Editing a nanobody against an archaeal MoaF-like protein

The target, an archaeal MoaF-like domain-containing protein or one domain of it: MRDFVGTTFEHEWTEGAYTGVIYRVEFISDTMLRWTGIAGFAKGRSDIQKYTLQKINDTISQFSWLANDGLSVIITYNFVTMRSFGVISTKTEQHVLRGSLRKLNSQ

The starting nanobody: QVQLQESGGGLVQAGESLRLSCAASGGISSIFAMGWFRQAPGKEREFVASINVADGSTYAMDFVKGRFTISRDNSKNTLYLQMNSLKPEDTAVYYCAAAVSSGSSSSGIFPIYWGQGTQVTVSS

The two are predicted to dock like this:
């Protein structure tokens, strides 16, 4: 769903290793997002992340990137159910996550 | 690269305290957050508490709030977890984790580096 660009979501992981971690995600474009840590591991920090978009259908999109030292991030949002699914992998670990979204006001 | 080494685990009785340590070395200037996770037998790893390296602010999950205190000694690049009033359900391997920021690509909200873990066992 392309209209998520320019929208900010509040995201909470509700299942998996990062349960209770909350951040905001602002989709700046279909290749760039800004995250802001609200609760948990990255609280108080914000940064811009380049990502790869894969539109699965009109309601489901996947966002992925590689980070330093081979961290792989794959996050899928369902914009109708407002649920998220994540797979976070390192060289030695894989974390499967589920979460929820809340749309914030667009700016 | 960042290396993390936990210590301070052990066997204690319910109600007792332990202090875990995590020494960070290597490319530590890029670390922006550190934290503790734990994994009990047969369960998924779960987040416990974190500290923002720049401003020192902390966050702890409700299930440990008031009992566990996270802190960091900036001069020694060492993260601590003070665990008070321990319960048998706190039995787990405790992992230190760090997130880094680099100019071209950042994990952002996800830790990249993990320690090997230290066992905490709380008997009733």

The site lies across the target's strands and neighboring loops. It offers aromatic and aliphatic side chains, including Trp13, Tyr18, Trp35, Phe41, Leu71 and Ile88, alongside polar Arg45, Asn68 and Asp69. Numbering is sequential along each chain, with no antibody scheme. Every structure and outcome here is computed rather than measured. Edits are always in the binder, and the starting design is the first lead.

Problem: Does Ile112Val strengthen the binder's predicted hold on the target?

Solution: No, predicted binding stays roughly where it was, and so does the lead. Both side chains pack from CDR3 against target Leu71, so isoleucine's extra carbon seems dispensable.

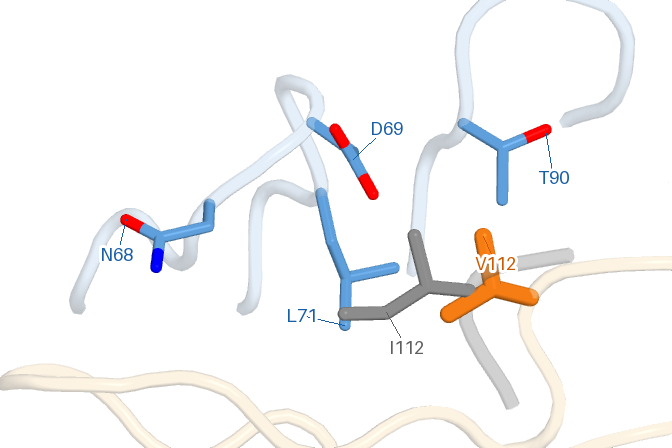
Ile112Val near target Asp69 and Leu71, with the old side chain gray, the new one orange and target residues blue. These views use one predicted model apiece and draw its polar contacts as dashes; some don't hold up in repeat predictions, and the text doesn't count them.

Problem: Would you keep the Ser50His variant or drop it?

Solution: Drop it; modelled binding suffers. This CDR2 serine hydrogen-bonds to the backbone of target Gly40 and packs on Phe41. Histidine leans on both without that bond, and the pose shifts, breaking the salt bridge from binder Arg45 to target Glu93. The ring is probably too bulky here.

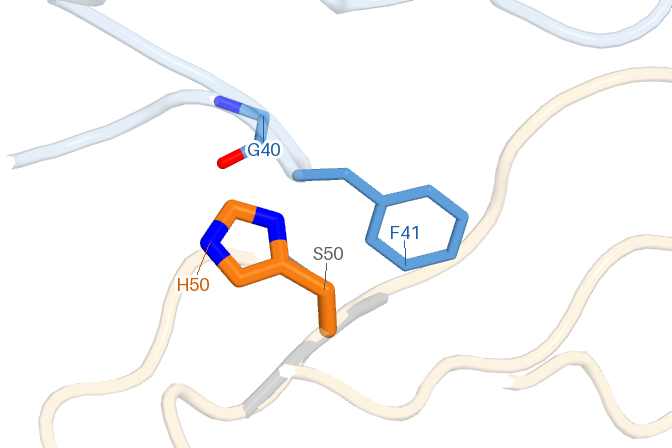
Ser50His beside target Gly40 and Phe41, with the old binder laid onto the new pose.

Problem: Relative to the current lead, would Ala33Tyr/Ser107Gly be expected to raise or lower binding?

Solution: Lower it, most likely. In CDR1, Tyr33 keeps alanine's contact with target Phe41 and reaches Arg45 and the Lys43 backbone. In CDR3, Gly107 trades faint contacts for a backbone hydrogen bond to target Gln49. But the binder moves and loses its salt bridge to target Glu93. Either edit could be responsible.

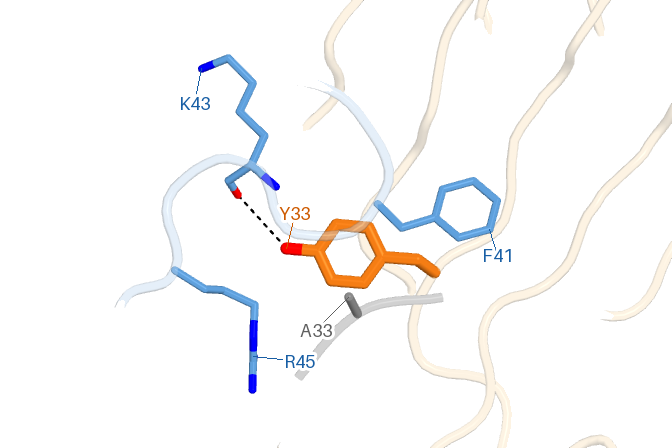
Ala33Tyr with target Phe41, Lys43 and Arg45.

Problem: Does Phe32Leu/Asn52Asp tighten the modelled grip?

Solution: No, predicted binding is about the same, and the lead stands. In CDR1, Leu32 only grazes target Arg45, where phenylalanine rested. In CDR2, Asp52 swaps a hydrogen bond to the target's Lys43 backbone for a salt bridge with that arginine. Binder Ser101 and Ser102 lose hydrogen bonds, perhaps offsetting the gain.

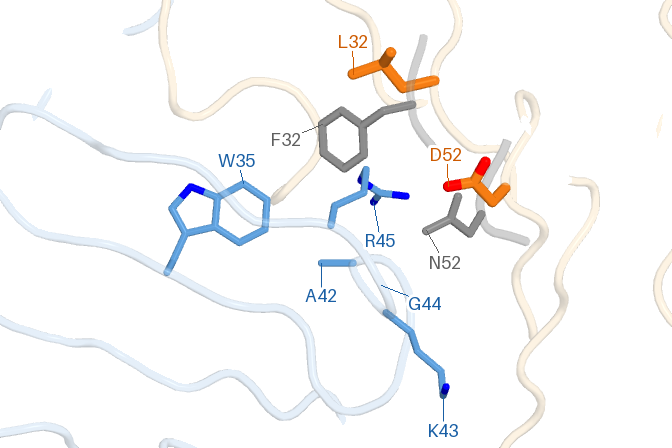
Phe32Leu/Asn52Asp near target Lys43 and Arg45.

Problem: Keep Ser106Gly/Gly108Ala, or drop it?

Solution: Drop it; computed binding weakens. Both CDR3 positions start with only light contacts. Gly106 gains a backbone hydrogen bond to target Asp47, while Ala108 gains one to target Tyr23 and packs on Trp35. Yet the pose shifts and the salt bridge to target Glu93 breaks, which may outweigh these additions.

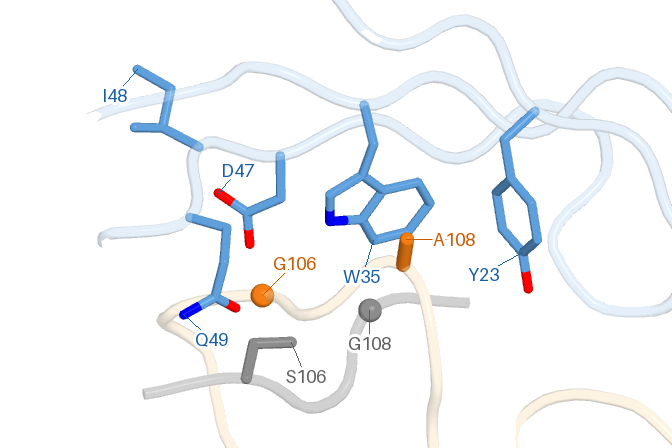
Ser106Gly/Gly108Ala with target Tyr23, Trp35 and Asp47.

Problem: Should Gly35Arg/Ser105Tyr raise or lower predicted binding?

Solution: Lower it, most likely. Where a CDR1 glycine skimmed target Phe41, arginine packs against it and hydrogen-bonds to the target backbone at Ala17 and Thr19. In CDR3, Tyr105 gives up serine's hold on target Leu66 and Ala67. The binder shifts, and its Phe37 leaves target Tyr18 and Phe41, suggesting too much added bulk.

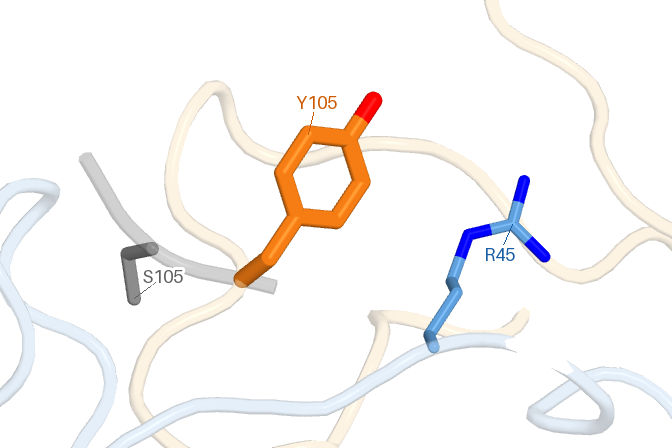
Ser105Tyr and target Arg45, with the old binder laid onto the new pose.

Problem: Does Asn52Ser/Phe110Arg strengthen predicted binding?

Solution: No, predicted binding gets far weaker, with no reliable pose to inspect. In the lead, Asn52 bonds to the target's Lys43 backbone, and CDR3's Phe110 nestles among target Trp13, Tyr18, Val73, Ile75 and Ile88. A charge in that oily patch is the likelier culprit, though the edits are not separated.

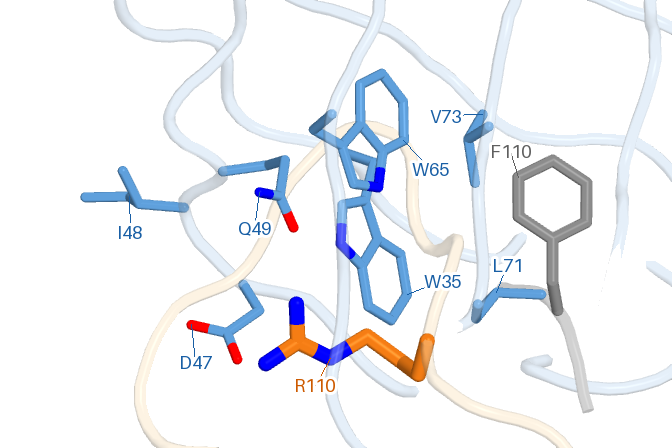
Phe110Arg near target Trp35, Leu71 and Val73, with the variant laid onto the earlier design's pose.

Problem: Would you keep or drop Phe32Ile?

Solution: Keep it; predicted binding improves, making this the current lead. Isoleucine hardly reaches target Arg45, on which phenylalanine packed. Binder Ala33 and Asn52 now pack on that arginine, and the Gly108 backbone hydrogen-bonds to it. Removing the ring may let Arg45 settle against these partners, although hydrogen bonds from binder Phe47, Ser50 and Ser101 disappear.

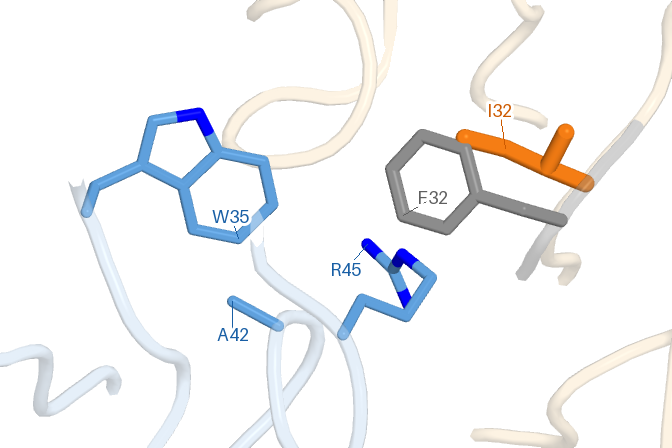
Phe32Ile with target Trp35, Ala42 and Arg45.

Problem: Would Phe110Ile be expected to raise or lower binding?

Solution: Lower it, most likely. Isoleucine retains target Tyr18 and Ile88 and picks up Leu71, but loses Trp13 and Val73. Being hydrophobic is apparently not enough, as this patch seems to suit a broad, flat ring.

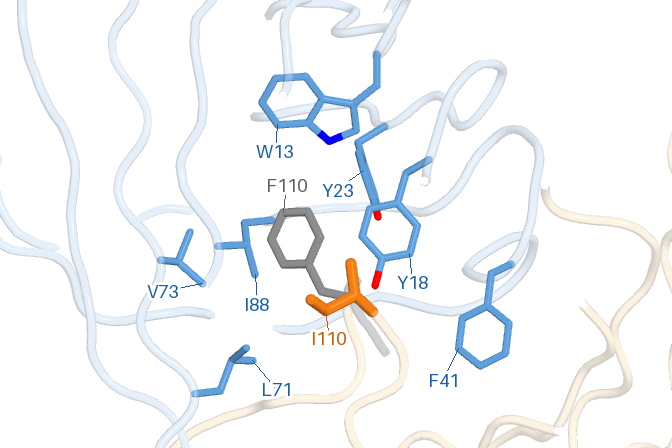
Phe110Ile among target Trp13, Tyr18, Leu71, Val73 and Ile88.

Problem: Does Ile32Leu/Ile112Ser strengthen the computed hold on the target?

Solution: Yes, it strengthens predicted binding and becomes the current lead. Leu32, like isoleucine, just brushes target Arg45. Ser112 exchanges packing on target Leu71 for a hydrogen bond to Asp69, while binder Tyr113 loses its own bond there. Binder Ser105 also gains one to target Gln49. A hydroxyl suits an aspartate neighbor, but neither edit can take sole credit.

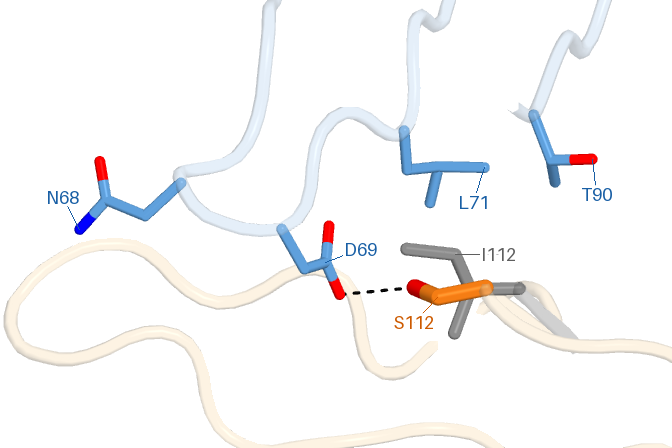
Ile112Ser near target Asp69 and Leu71.

Problem: Is Ser107Thr/Phe110Leu one to keep or drop?

Solution: Drop it; modelled binding suffers. Position 107 moves from target Leu71 to Trp65 and Ala67. Leu110 keeps target Tyr18 and Ile88 but, like isoleucine, misses Trp13 and Val73. That fits a preference for the ring, though threonine may contribute.

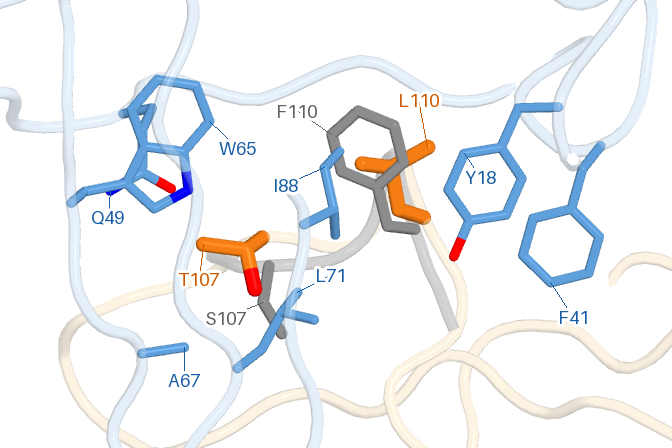
Ser107Thr/Phe110Leu with target Tyr18, Trp65, Ala67 and Ile88.

Problem: Against the current lead, would Ser105Pro raise or lower expected binding?

Solution: Neither; it would likely leave binding unchanged, so the lead stays. Proline forfeits serine's hydrogen bond to target Gln49 and only skims the nearby surface. That bond appears to matter little.

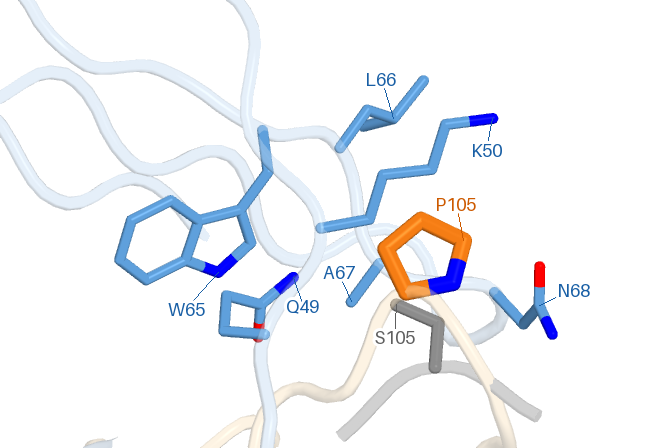
Ser105Pro near target Gln49, Ala67 and Asn68.

Problem: Does Ser112Lys strengthen the predicted grip?

Solution: No, predicted binding gets weaker. Lysine replaces serine's hydrogen bond with a salt bridge to target Asp69, packs on Leu71 and bonds to the Asn68 backbone. These favorable-looking contacts do not explain the loss, though immobilizing a long, charged side chain can be costly.

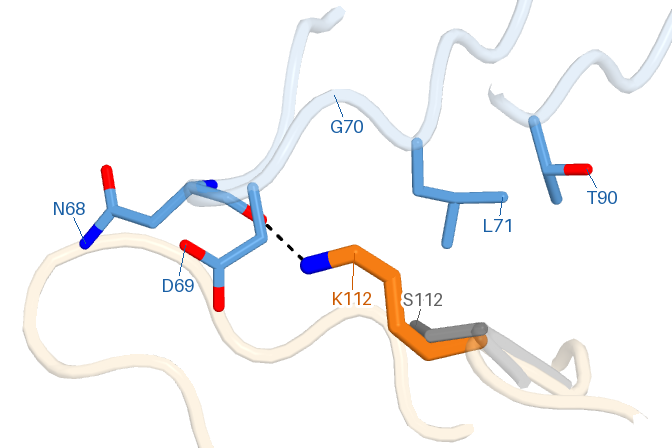
Ser112Lys with target Asn68, Asp69 and Leu71.

Problem: Would you keep Ser107Ile/Gly108Glu or drop it?

Solution: Drop it; computed binding declines. Ile107 leaves target Leu71 for Trp35, Arg45 and Asp47. Glu108 keeps glycine's backbone bond to target Arg45 and reaches Trp65, Ala67 and Leu71. Binder Ser105 and Ser112 lose their hydrogen bonds, so the larger side chains may be rearranging CDR3 unfavorably.

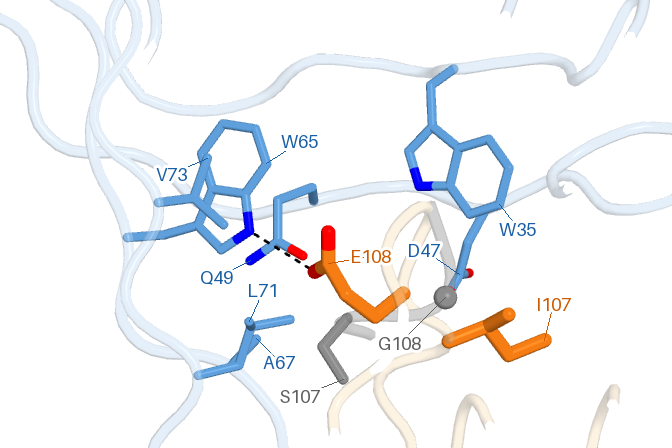
Ser107Ile/Gly108Glu with target Trp35, Asp47, Trp65 and Leu71.

Problem: Would Met34Ser be expected to raise or lower binding?

Solution: Neither; it would likely make little difference, and the lead is unchanged. Both versions of this CDR1 residue make only glancing contact with target Phe41, leaving little to gain or lose.

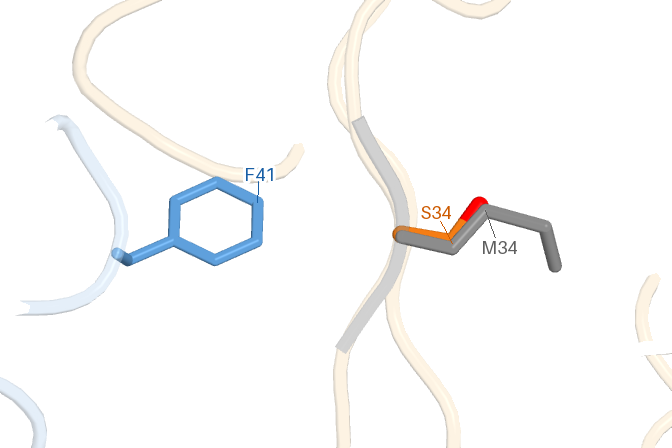
Met34Ser near target Phe41.

Problem: Does Gly108Val/Pro111Val strengthen modelled binding?

Solution: No, predicted binding gets much weaker. Val108 packs on target Trp35 and Arg45 but loses glycine's backbone bond to the latter. Val111 preserves proline's packing on target Tyr18 and Phe41 and adds a backbone bond to Tyr18. Contacts alone hardly explain so large a fall; glycine and proline may help shape CDR3.

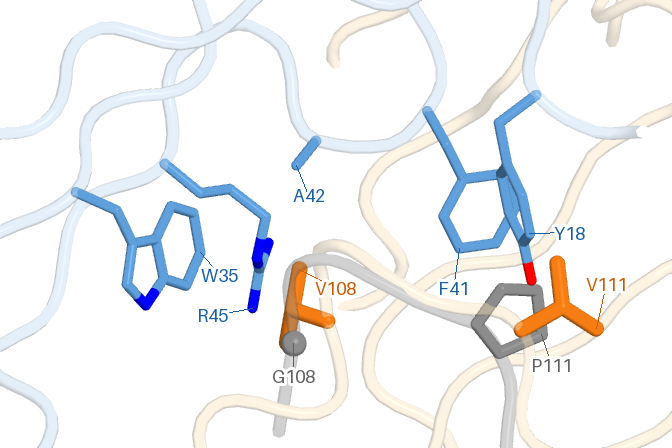
Gly108Val/Pro111Val with target Tyr18, Trp35, Phe41 and Arg45.

The best design overall carries Phe32Leu/Ile112Ser relative to the start. It is predicted to bind far better, with a confidently modelled interface.

Its sequence: QVQLQESGGGLVQAGESLRLSCAASGGISSILAMGWFRQAPGKEREFVASINVADGSTYAMDFVKGRFTISRDNSKNTLYLQMNSLKPEDTAVYYCAAAVSSGSSSSGIFPSYWGQGTQVTVSS

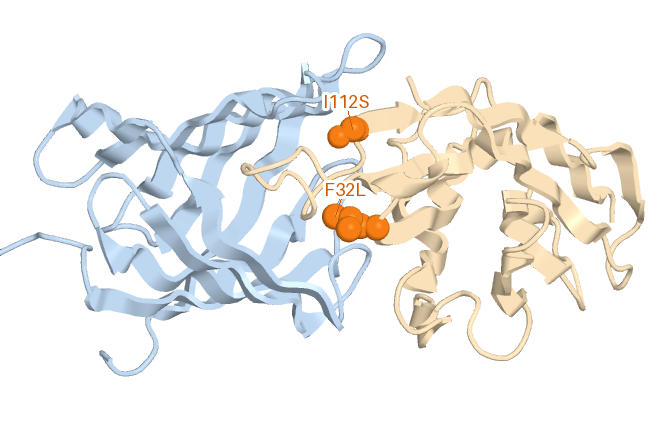
The whole final complex, target pale blue and binder pale orange, with side chains that differ from the start as orange spheres.

The predictions favor a hydrophobic center. Binder Phe110 spans target Trp13, Tyr18, Val73 and Ile88, and every design replacing it fares worse. Binder Ile109 covers target Tyr23 and Trp35, while binder Phe37, Phe47 and Pro111 gather around target Phe41. Around this center, the predictions favor an aliphatic residue at binder position 32, small residues at 33, 35 and 50, glycine at 108 and serine at 112 facing target Asp69, although much of that evidence comes from paired edits. Binder position 34 tolerates serine, and 105 tolerates proline.

They disfavor losing the ring at 110, lysine at 112, and edits that shift the pose and break the salt bridge from binder Arg45 to target Glu93. On this target, extra contacts are no guarantee of stronger predicted binding.